# Designing a nanobody against a Mycolicibacterium wolinskyi membrane protein

A tryptophan on a loop is the most distinctive residue of this site, where small glycines and serines lie alongside an aspartate and a methionine. The target is a membrane protein from Mycolicibacterium wolinskyi, possibly just one domain of it, and the binder is a 115-residue nanobody. Every complex here is a model, and every binding outcome is a prediction rather than a measurement.

Target sequence: MPAVLAVGTPTAAAKNGDTHVTGQGIEQTIDCNNSTLFVNGTGNQVNALGTCWAVTVQGSSNVVIADNVVNDITVYGWDQTVFFKNGAPVLVDRGRELGMTNRLDRVPA

Starting nanobody: EVQLVESGGGLVQTGDSLRLSCAASGSDISNHEMAWFRQAPGKQRELVARVLSDGGTKYADFAKVRFTISRDTAKQTVYLQMSSLRPEDTAVYYCAVEIGGPFYWGQGTQVTVSS

Folding the sequences together gives this model.
């Protein structure tokens, strides 16, 4: 289950496990530590340092900026923004088949 | 489990107005994002309007002038007021709510606009 209340857990599971940011309007910086970042909810902003194996975002209006993503970036919902600076992840926008708009782009390091 | 039931659709003429309702039960929708979508035959479902968790609203370009989304939290109902209807507005209209990441959908209500 990806649902974790991220308020008050800025470094949860950064070392050895997946990190879950779940809520509304949460702003966090985390270290992906070669694991998967899950962001669920509305209006969350997450800076993902280090290397993420994957980034999965579900909900609306979430923003993720990741240093490096290896395997994939997958989004569900709308108005999501995922920027990555390094890596060659597969970009999967599951909102598109429902007419939802998301932005998944490489940006300068 | 949240359930959404749309109503208010029907057959109308070009230029008419129509108000759709989306009644929610099983979960409190007061601070969750909700939206109306529509799907015409043979096309992908497309966003019409959103009401945000803080009460703000956003609209697709085609809907900005003619449609208004609103929410009555006491009644747990979201509305779509449609005016100046055109044949291209013919579609099944669906409401949706985002709760904790996942989206939940109603069954849809048919709007048919004749010339």
């Amino acid at each position: 289950m990806p649902a974790v209340l991220a308020v008050g857990t800025p470094t949860a599971a950064a070392k050895n496990g997946d990190t879950h940011v779940t809520g509304q309007g949460i702003e966090q910086t985390i270290d992906c530590n070669n694991s998967t970042l899950f962001v669920n909810g509305t209006g969350n902003q997450v800076n993902a340092l280090g290397t993420c194996w994957a980034v999965t975002v579900q909900g609306s209006s979430n923003v993720v900026i990741a240093d490096n993503v290896v395997n994939d970036i997958t989004v569900y919902g709308w108005d999501q923004t995922v920027f990555f600076k390094n890596g060659a992840p597969v970009l999967v926008d599951r909102g598109r088949e429902l007419g939802m708009t998301n932005r998944l782009d490489r940006v300068p390091a | 489990e949240v359930q959404l039931v749309e109503s208010g659709g029907g057959l109308v003429q070009t230029g008419d107005s129509l108000r759709l309702s989306c009644a929610a039960s099983g979960s409190d929708i007061s601070n969750h994002e909700m939206a109306w979508f529509r799907q015409a035959p043979g096309k992908q479902r497309e966003l019409v309007a959103r009401v945000l968790s803080d009460g703000g609203t956003k609209y697709a370009d085609f809907a900005k002038v003619r449609f208004t989304i609103s929410r009555d939290t006491a009644k747990q109902t979201v509305y779509l007021q449609m005016s100046s209807l055109r044949p291209e507005d013919t579609a099944v209209y669906y409401c949706a709510v985002e709760i904790g990441g996942p989206f939940y959908w109603g069954q849809g209500t048919q709007v048919t606009v004749s010339s």

Numbering runs sequentially along each chain, not by an antibody scheme. All swaps are in the binder, and each variant is built on and compared with the parent, the best design so far.

## 1. Positions 50 and 102

Binder R50, in CDR2, hydrogen-bonds to target S61, packs on W78 and forms a salt bridge with D79. Binder P102, in CDR3, rests on target Q58. How do R to G at position 50 and P to K at position 102 affect the predicted favourability of binding?

Result: It goes down sharply, and no reliable pose emerges. Glycine cannot supply arginine's charge or reach, a plausible cause, though the proline is lost too.

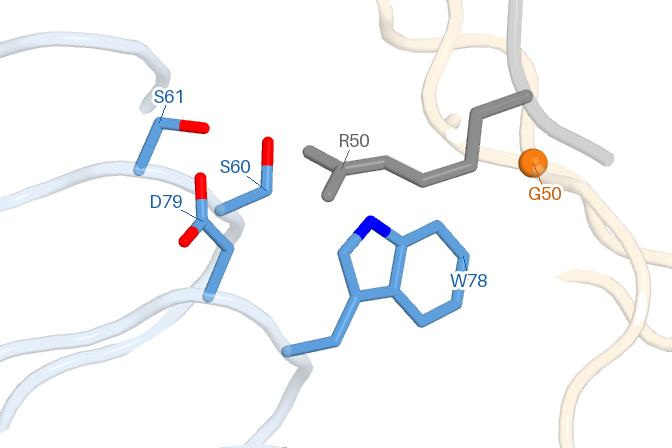
R to G at position 50 near target S60, S61, W78 and D79, with the old side chain gray, the new one orange and target residues blue. In every panel, a dashed line is a polar contact in that particular model; the text counts only contacts that most of the models share.

## 2. Positions 35 and 100

Binder A35, in CDR1, packs on target W78, while binder G100, in CDR3, grazes target N40 and G41. Evaluate A to G at position 35 with G to D at position 100: better, worse or equivalent?

Result: A far better predicted binder, and the new parent. G35 only brushes target W78, and D100 lightly touches target T22, N40 and G41. Binder L47 now packs on W78, W105 shifts from target M100 to L98, and E33 trades its hydrogen bond to target S60 for packing. Removing a methyl group may let the tryptophan settle differently, but neither swap can take sole credit.

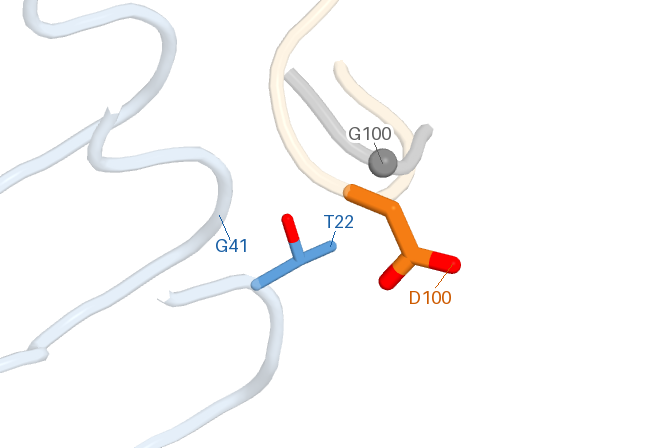
G to D at position 100, with target T22 and G41.

## 3. Positions 98 and 103

In CDR3, binder E98 hydrogen-bonds to target T42 and S60 and lies against G59. Binder F103 packs on target G59, G77, W78 and M100. After E to T at position 98 and F to T at position 103, does the binder attach better?

Result: No, it is predicted to attach far less well, with no dependable pose. Threonine is probably too short to replace either the carboxylate or the aromatic ring.

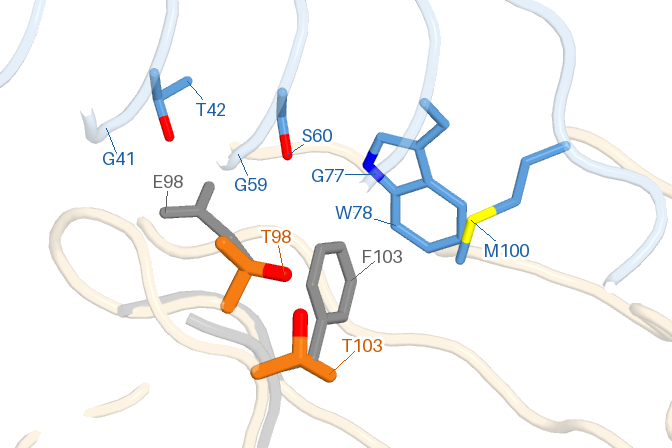
E to T at position 98 and F to T at position 103, laid onto the parent's pose near target T42, S60, W78 and M100.

## 4. Position 100

Binder D100 skims target T22, N40 and G41. How would D to T at position 100 change the interaction?

Result: It is predicted to weaken it. Threonine makes the same faint contacts, so these do not explain the loss. Aspartate may suit the loop's shape or polar surroundings better.

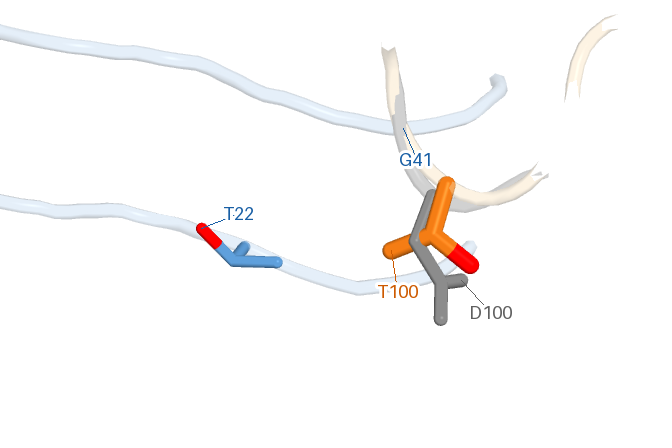
D to T at position 100, with target T22 and G41.

## 5. Positions 53 and 102

Binder S53, in CDR2, just reaches target T42, and binder P102 sits against target Q58. How do S to Q at position 53 and P to N at position 102 change affinity?

Result: They lower predicted affinity greatly. Q53 hydrogen-bonds to target Q24 and packs on T42, but N102 hardly meets target Q58. Elsewhere, binder Q44 bonds to the backbone of target R96, W105 regains target M100, and E33 stops packing on target S60. Losing proline's rigid ring may outweigh the added contacts.

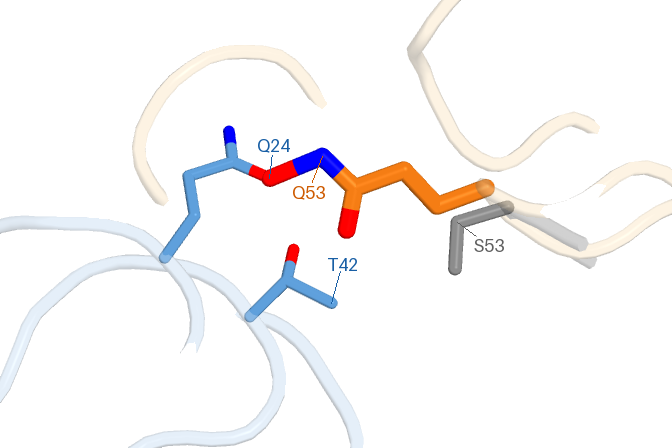
S to Q at position 53, with target Q24 and T42.

## 6. Position 52

Binder L52, in CDR2, has no lasting contact with the target. Is L to K at position 52 a help, a hindrance or neither?

Result: A help to predicted binding, and this variant becomes the parent. K52 only grazes target D79, so the gain may come from attraction between opposite charges rather than close packing.

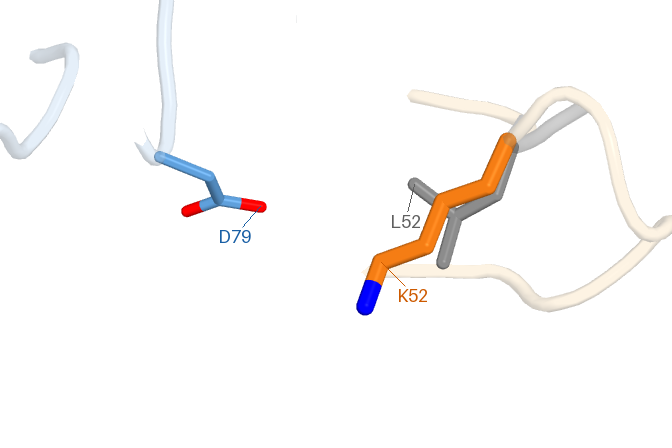
L to K at position 52, with target D79.

## 7. Positions 33 and 102

Binder E33, in CDR1, packs on target S60 and W78, and binder P102 on target Q58. How do E to D at position 33 and P to D at position 102 affect the favourability of binding?

Result: It falls steeply in the prediction. D33 keeps both contacts and adds a hydrogen bond to target S60, whereas D102 loses touch with the target. That points toward the proline swap, without isolating it.

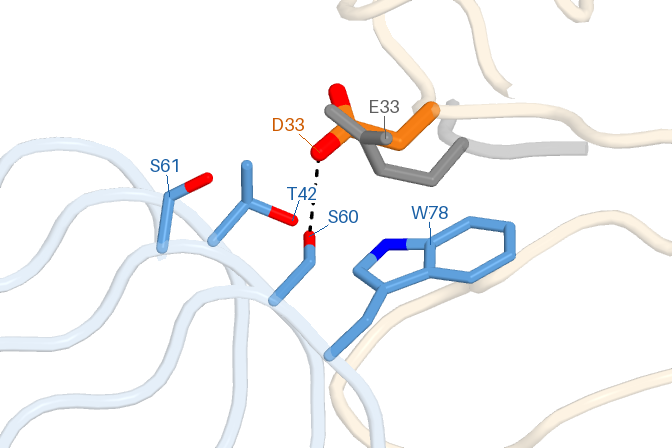
E to D at position 33, with target T42, S60, S61 and W78.

## 8. Position 103

The ring of binder F103 lies against target G59, G77, W78 and M100. Evaluate F to L at position 103: better, worse or equivalent?

Result: A much worse predicted binder, without a trustworthy pose. Hydrophobicity alone seems insufficient. Glycines leave the target's backbone exposed, and a flat ring probably covers it better than branched leucine can.

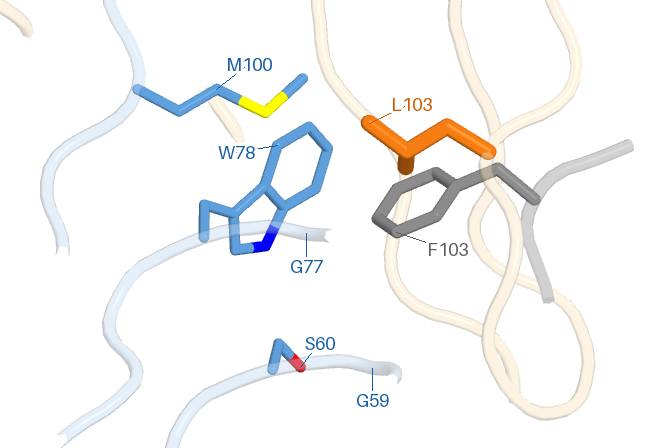
F to L at position 103, with target G59, G77, W78 and M100.

## 9. Positions 31 and 98

Binder N31, in CDR1, has a backbone hydrogen bond with target Q24. Binder E98 bonds to target T42 and S60 and packs on G59. After N to F at position 31 and E to D at position 98, does the binder attach better?

Result: No, predicted attachment is far poorer, and the pose is uncertain. Aspartate keeps the charge but may fall short of the two target hydroxyls. The bulky phenylalanine could also be responsible.

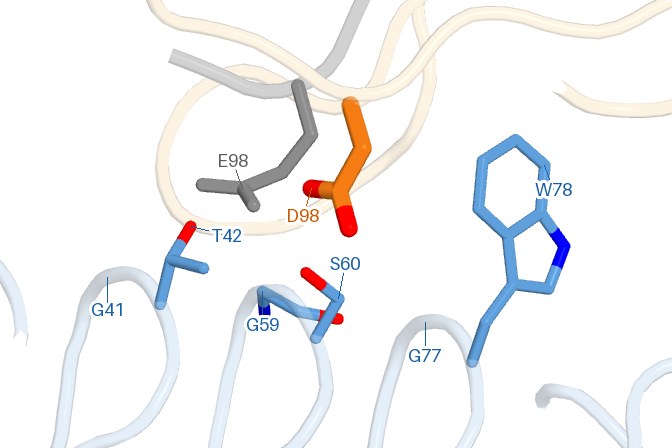
E to D at position 98, with target T42, G59 and S60.

## 10. Position 102

Binder P102 packs against Q58 on a target strand. How would P to I at position 102 change the interaction?

Result: It is predicted to weaken it greatly. Isoleucine, though also nonpolar, holds no steady contact. Proline likely sets a CDR3 bend that positions both itself and neighbouring F103, which fits the losses in the variants carrying K, N or D here.

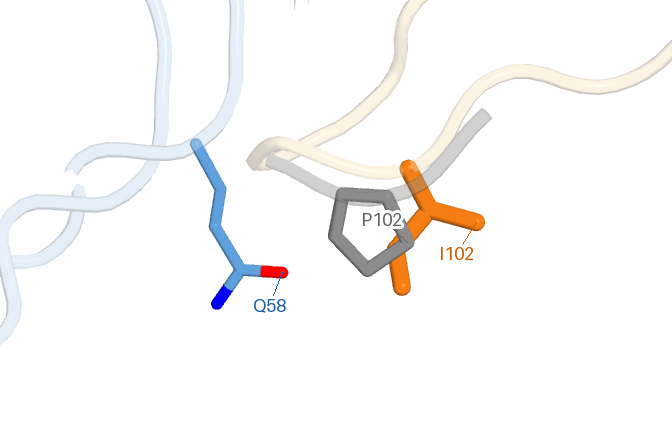
P to I at position 102, with target Q58.

## 11. Position 33

Binder E33 rests on target S60 and W78. How does E to G at position 33 change affinity?

Result: It lowers predicted affinity substantially. G33 scarcely touches target W78, and a new salt bridge from binder K52 to target D79 does not compensate. Glutamate's side chain probably provides a needed wall beside the tryptophan.

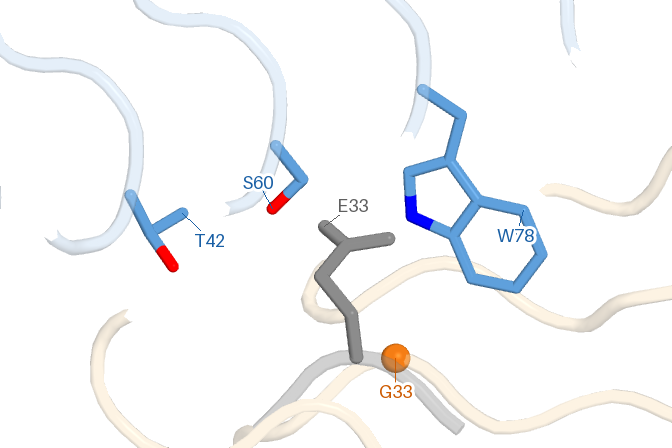
E to G at position 33, with target T42, S60 and W78.

## 12. Positions 32 and 58

Binder H32, in CDR1, brushes target Q24, and binder K58, in CDR2, brushes target D79. Are H to K at position 32 and K to T at position 58 together a help, a hindrance or neither?

Result: A help, as modelled, and both swaps enter the parent. Neither new residue keeps a steady target contact, but binder R50 regains its hydrogen bond to target S61. The benefit may be indirect and cannot be assigned to either swap.

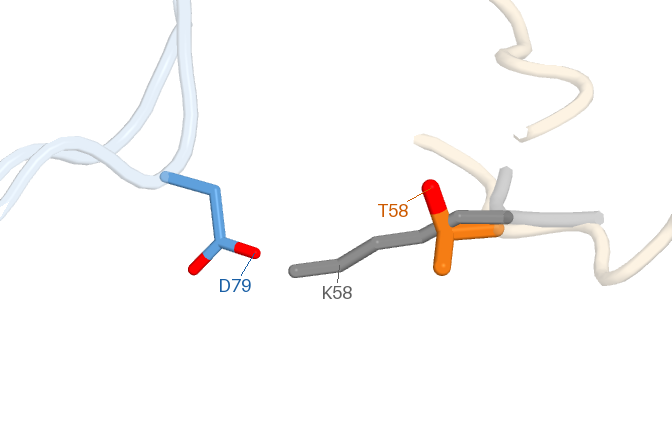
K to T at position 58, with target D79.

## 13. Position 101

Binder G101, in CDR3, lightly touches target N40, G41, Q58 and G59. How does G to T at position 101 affect the favourability of binding?

Result: The computed favourability drops sharply, and no convincing pose remains. The loop may pass too close to the target for a side chain, or need backbone angles that favour glycine.

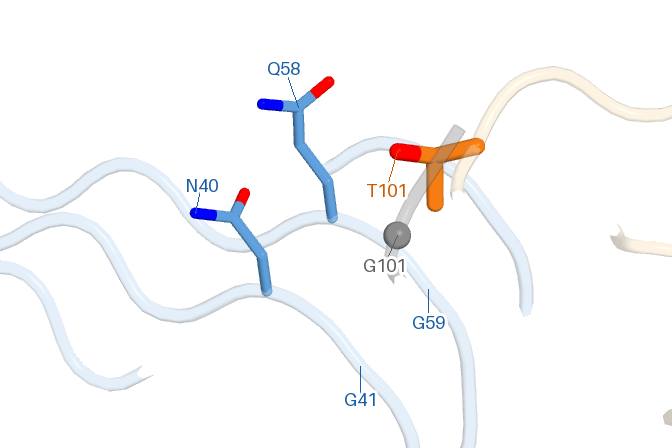
G to T at position 101, with target N40, G41, Q58 and G59.

## 14. Position 35

Binder G35 makes glancing contact with target W78. Evaluate G to K at position 35: better, worse or equivalent?

Result: A far worse predicted binder, lacking a reliable pose. Lysine probably crowds the tryptophan and puts a charge in a largely nonpolar space.

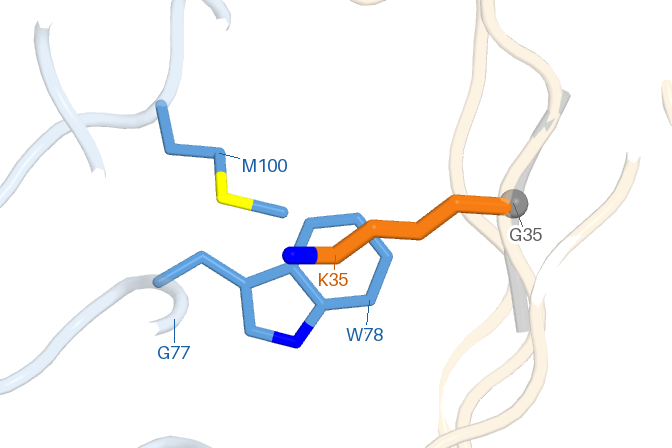
G to K at position 35, laid onto the parent's pose near target G77, W78 and M100.

## 15. Position 35

The parent still has G35 at the edge of target W78. After G to L at position 35, does the binder attach better?

Result: No, it is expected to attach much less well, and the model finds no firm pose. Since uncharged leucine also loses, bulk is the likelier shared problem.

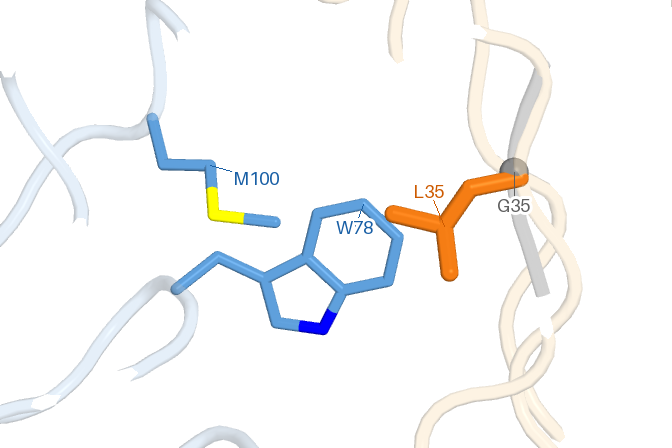
G to L at position 35, laid onto the parent's pose near target W78 and M100.

## 16. Position 33

In the current parent, binder E33 packs on target S60 and W78 and also hydrogen-bonds to W78. How would E to G at position 33 change the interaction now?

Result: It is again predicted to weaken it greatly. G33 merely grazes target W78, and binder R50 loses its bond to target S61. Glutamate may help hold that arginine in place as well as flank the tryptophan.

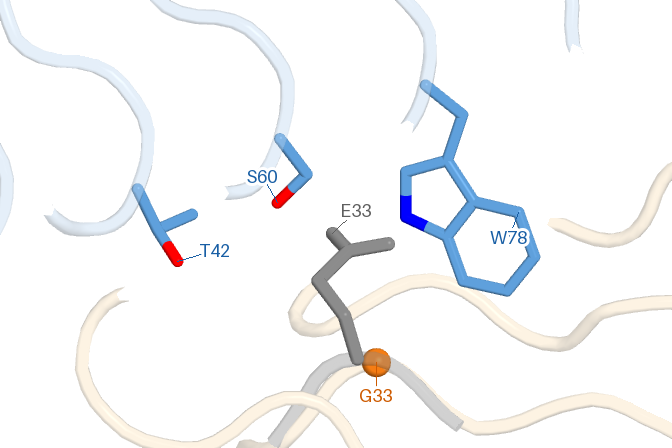
E to G at position 33, with target T42, S60 and W78.

## 17. Positions 50 and 98

Binder R50 engages target S61, W78 and D79, while binder E98 engages target T42, G59 and S60. How do R to L at position 50 and E to S at position 98 change affinity?

Result: Predicted affinity falls a long way, with no credible pose. Leucine cannot form a salt bridge and serine has little reach, so either swap could account for it.

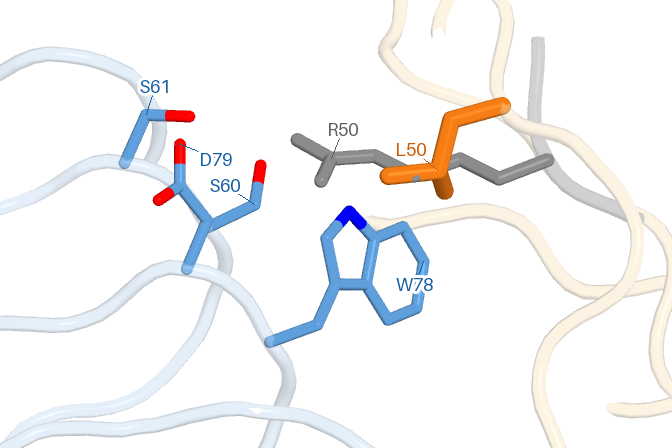
R to L at position 50, with target S60, S61, W78 and D79.

## 18. Positions 50 and 103

Binder R50 bonds to target S61 and D79 and lies on W78, and binder F103 covers target G59, G77, W78 and M100. Are R to M at position 50 and F to L at position 103 a help, a hindrance or neither?

Result: A large hindrance to predicted binding, leaving the pose unsettled. Methionine lacks arginine's charge, but L103 alone was already very costly, so this says little about position 50.

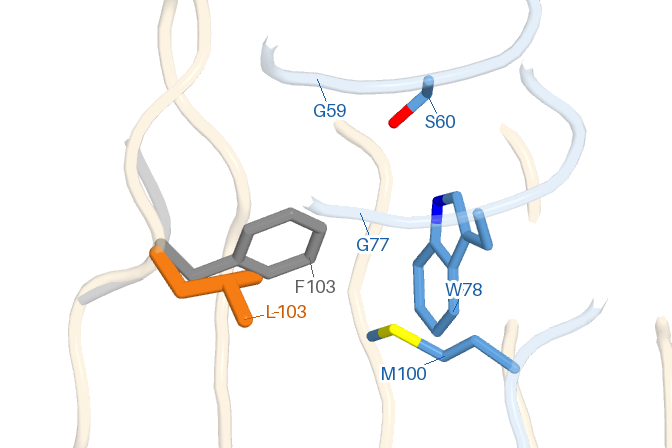
F to L at position 103, laid onto the parent's pose near target G59, G77, W78 and M100.

## 19. Positions 98 and 103

Binder E98 bridges target T42 and S60, and both it and binder F103 touch target G59. F103 also meets target G77, W78 and M100. How do E to D at position 98 and F to I at position 103 affect the favourability of binding?

Result: It goes far down in the prediction, with no dependable pose. These conservative swaps give up reach and a flat ring, either of which may be needed.

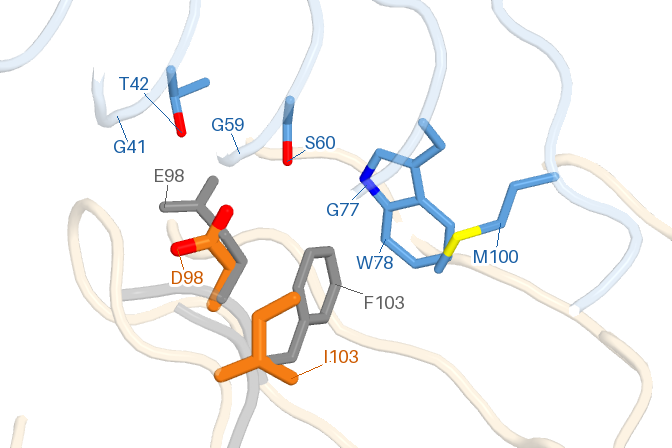
E to D at position 98 and F to I at position 103, laid onto the parent's pose near target T42, S60, W78 and M100.

## The best design

Variant 12 is the overall best, with a confidently modelled interface and far better predicted binding than the start. It carries K32, G35, K52, T58 and D100.

Final sequence: EVQLVESGGGLVQTGDSLRLSCAASGSDISNKEMGWFRQAPGKQRELVARVKSDGGTTYADFAKVRFTISRDTAKQTVYLQMSSLRPEDTAVYYCAVEIDGPFYWGQGTQVTVSS

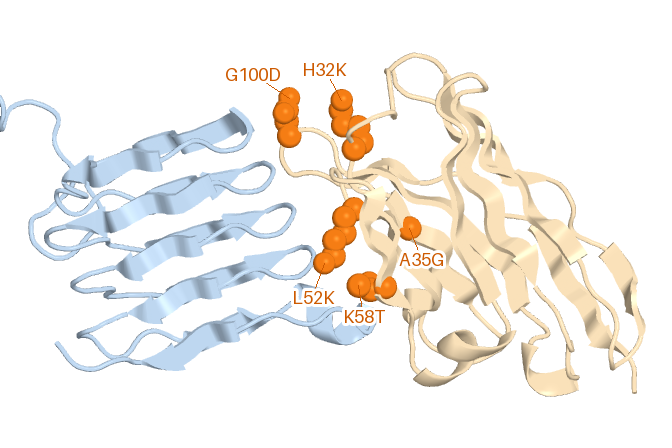
The whole final complex, with the target pale blue, the binder pale orange and side chains that differ from the start as orange spheres.

## What this target wants

The predictions favour enclosing target W78 with binder E33, F37, L47, R50 and F103, while glycine at position 35 appears to leave it room. Binder F37 and F103 also cover target M100, and framework residues R45, L47 and W105 meet L98 on a target helix.

Long, charged side chains suit the polar rim. Binder R50 reaches target S61 and D79, and binder E98 reaches target T42 and S60, although neither was swapped alone. Lysine is preferred to leucine at binder position 52, near target D79. Aspartate is preferred to threonine at binder position 100, where it hydrogen-bonds to target Q24 in the final model.

In CDR3, the predictions favour glycine at 101, proline at 102 and phenylalanine's flat ring at 103. They argue against bulk at 35, removing the side chain at 33, shortening 50 or 98, and assuming that an extra hydrogen bond will pay for lost fit.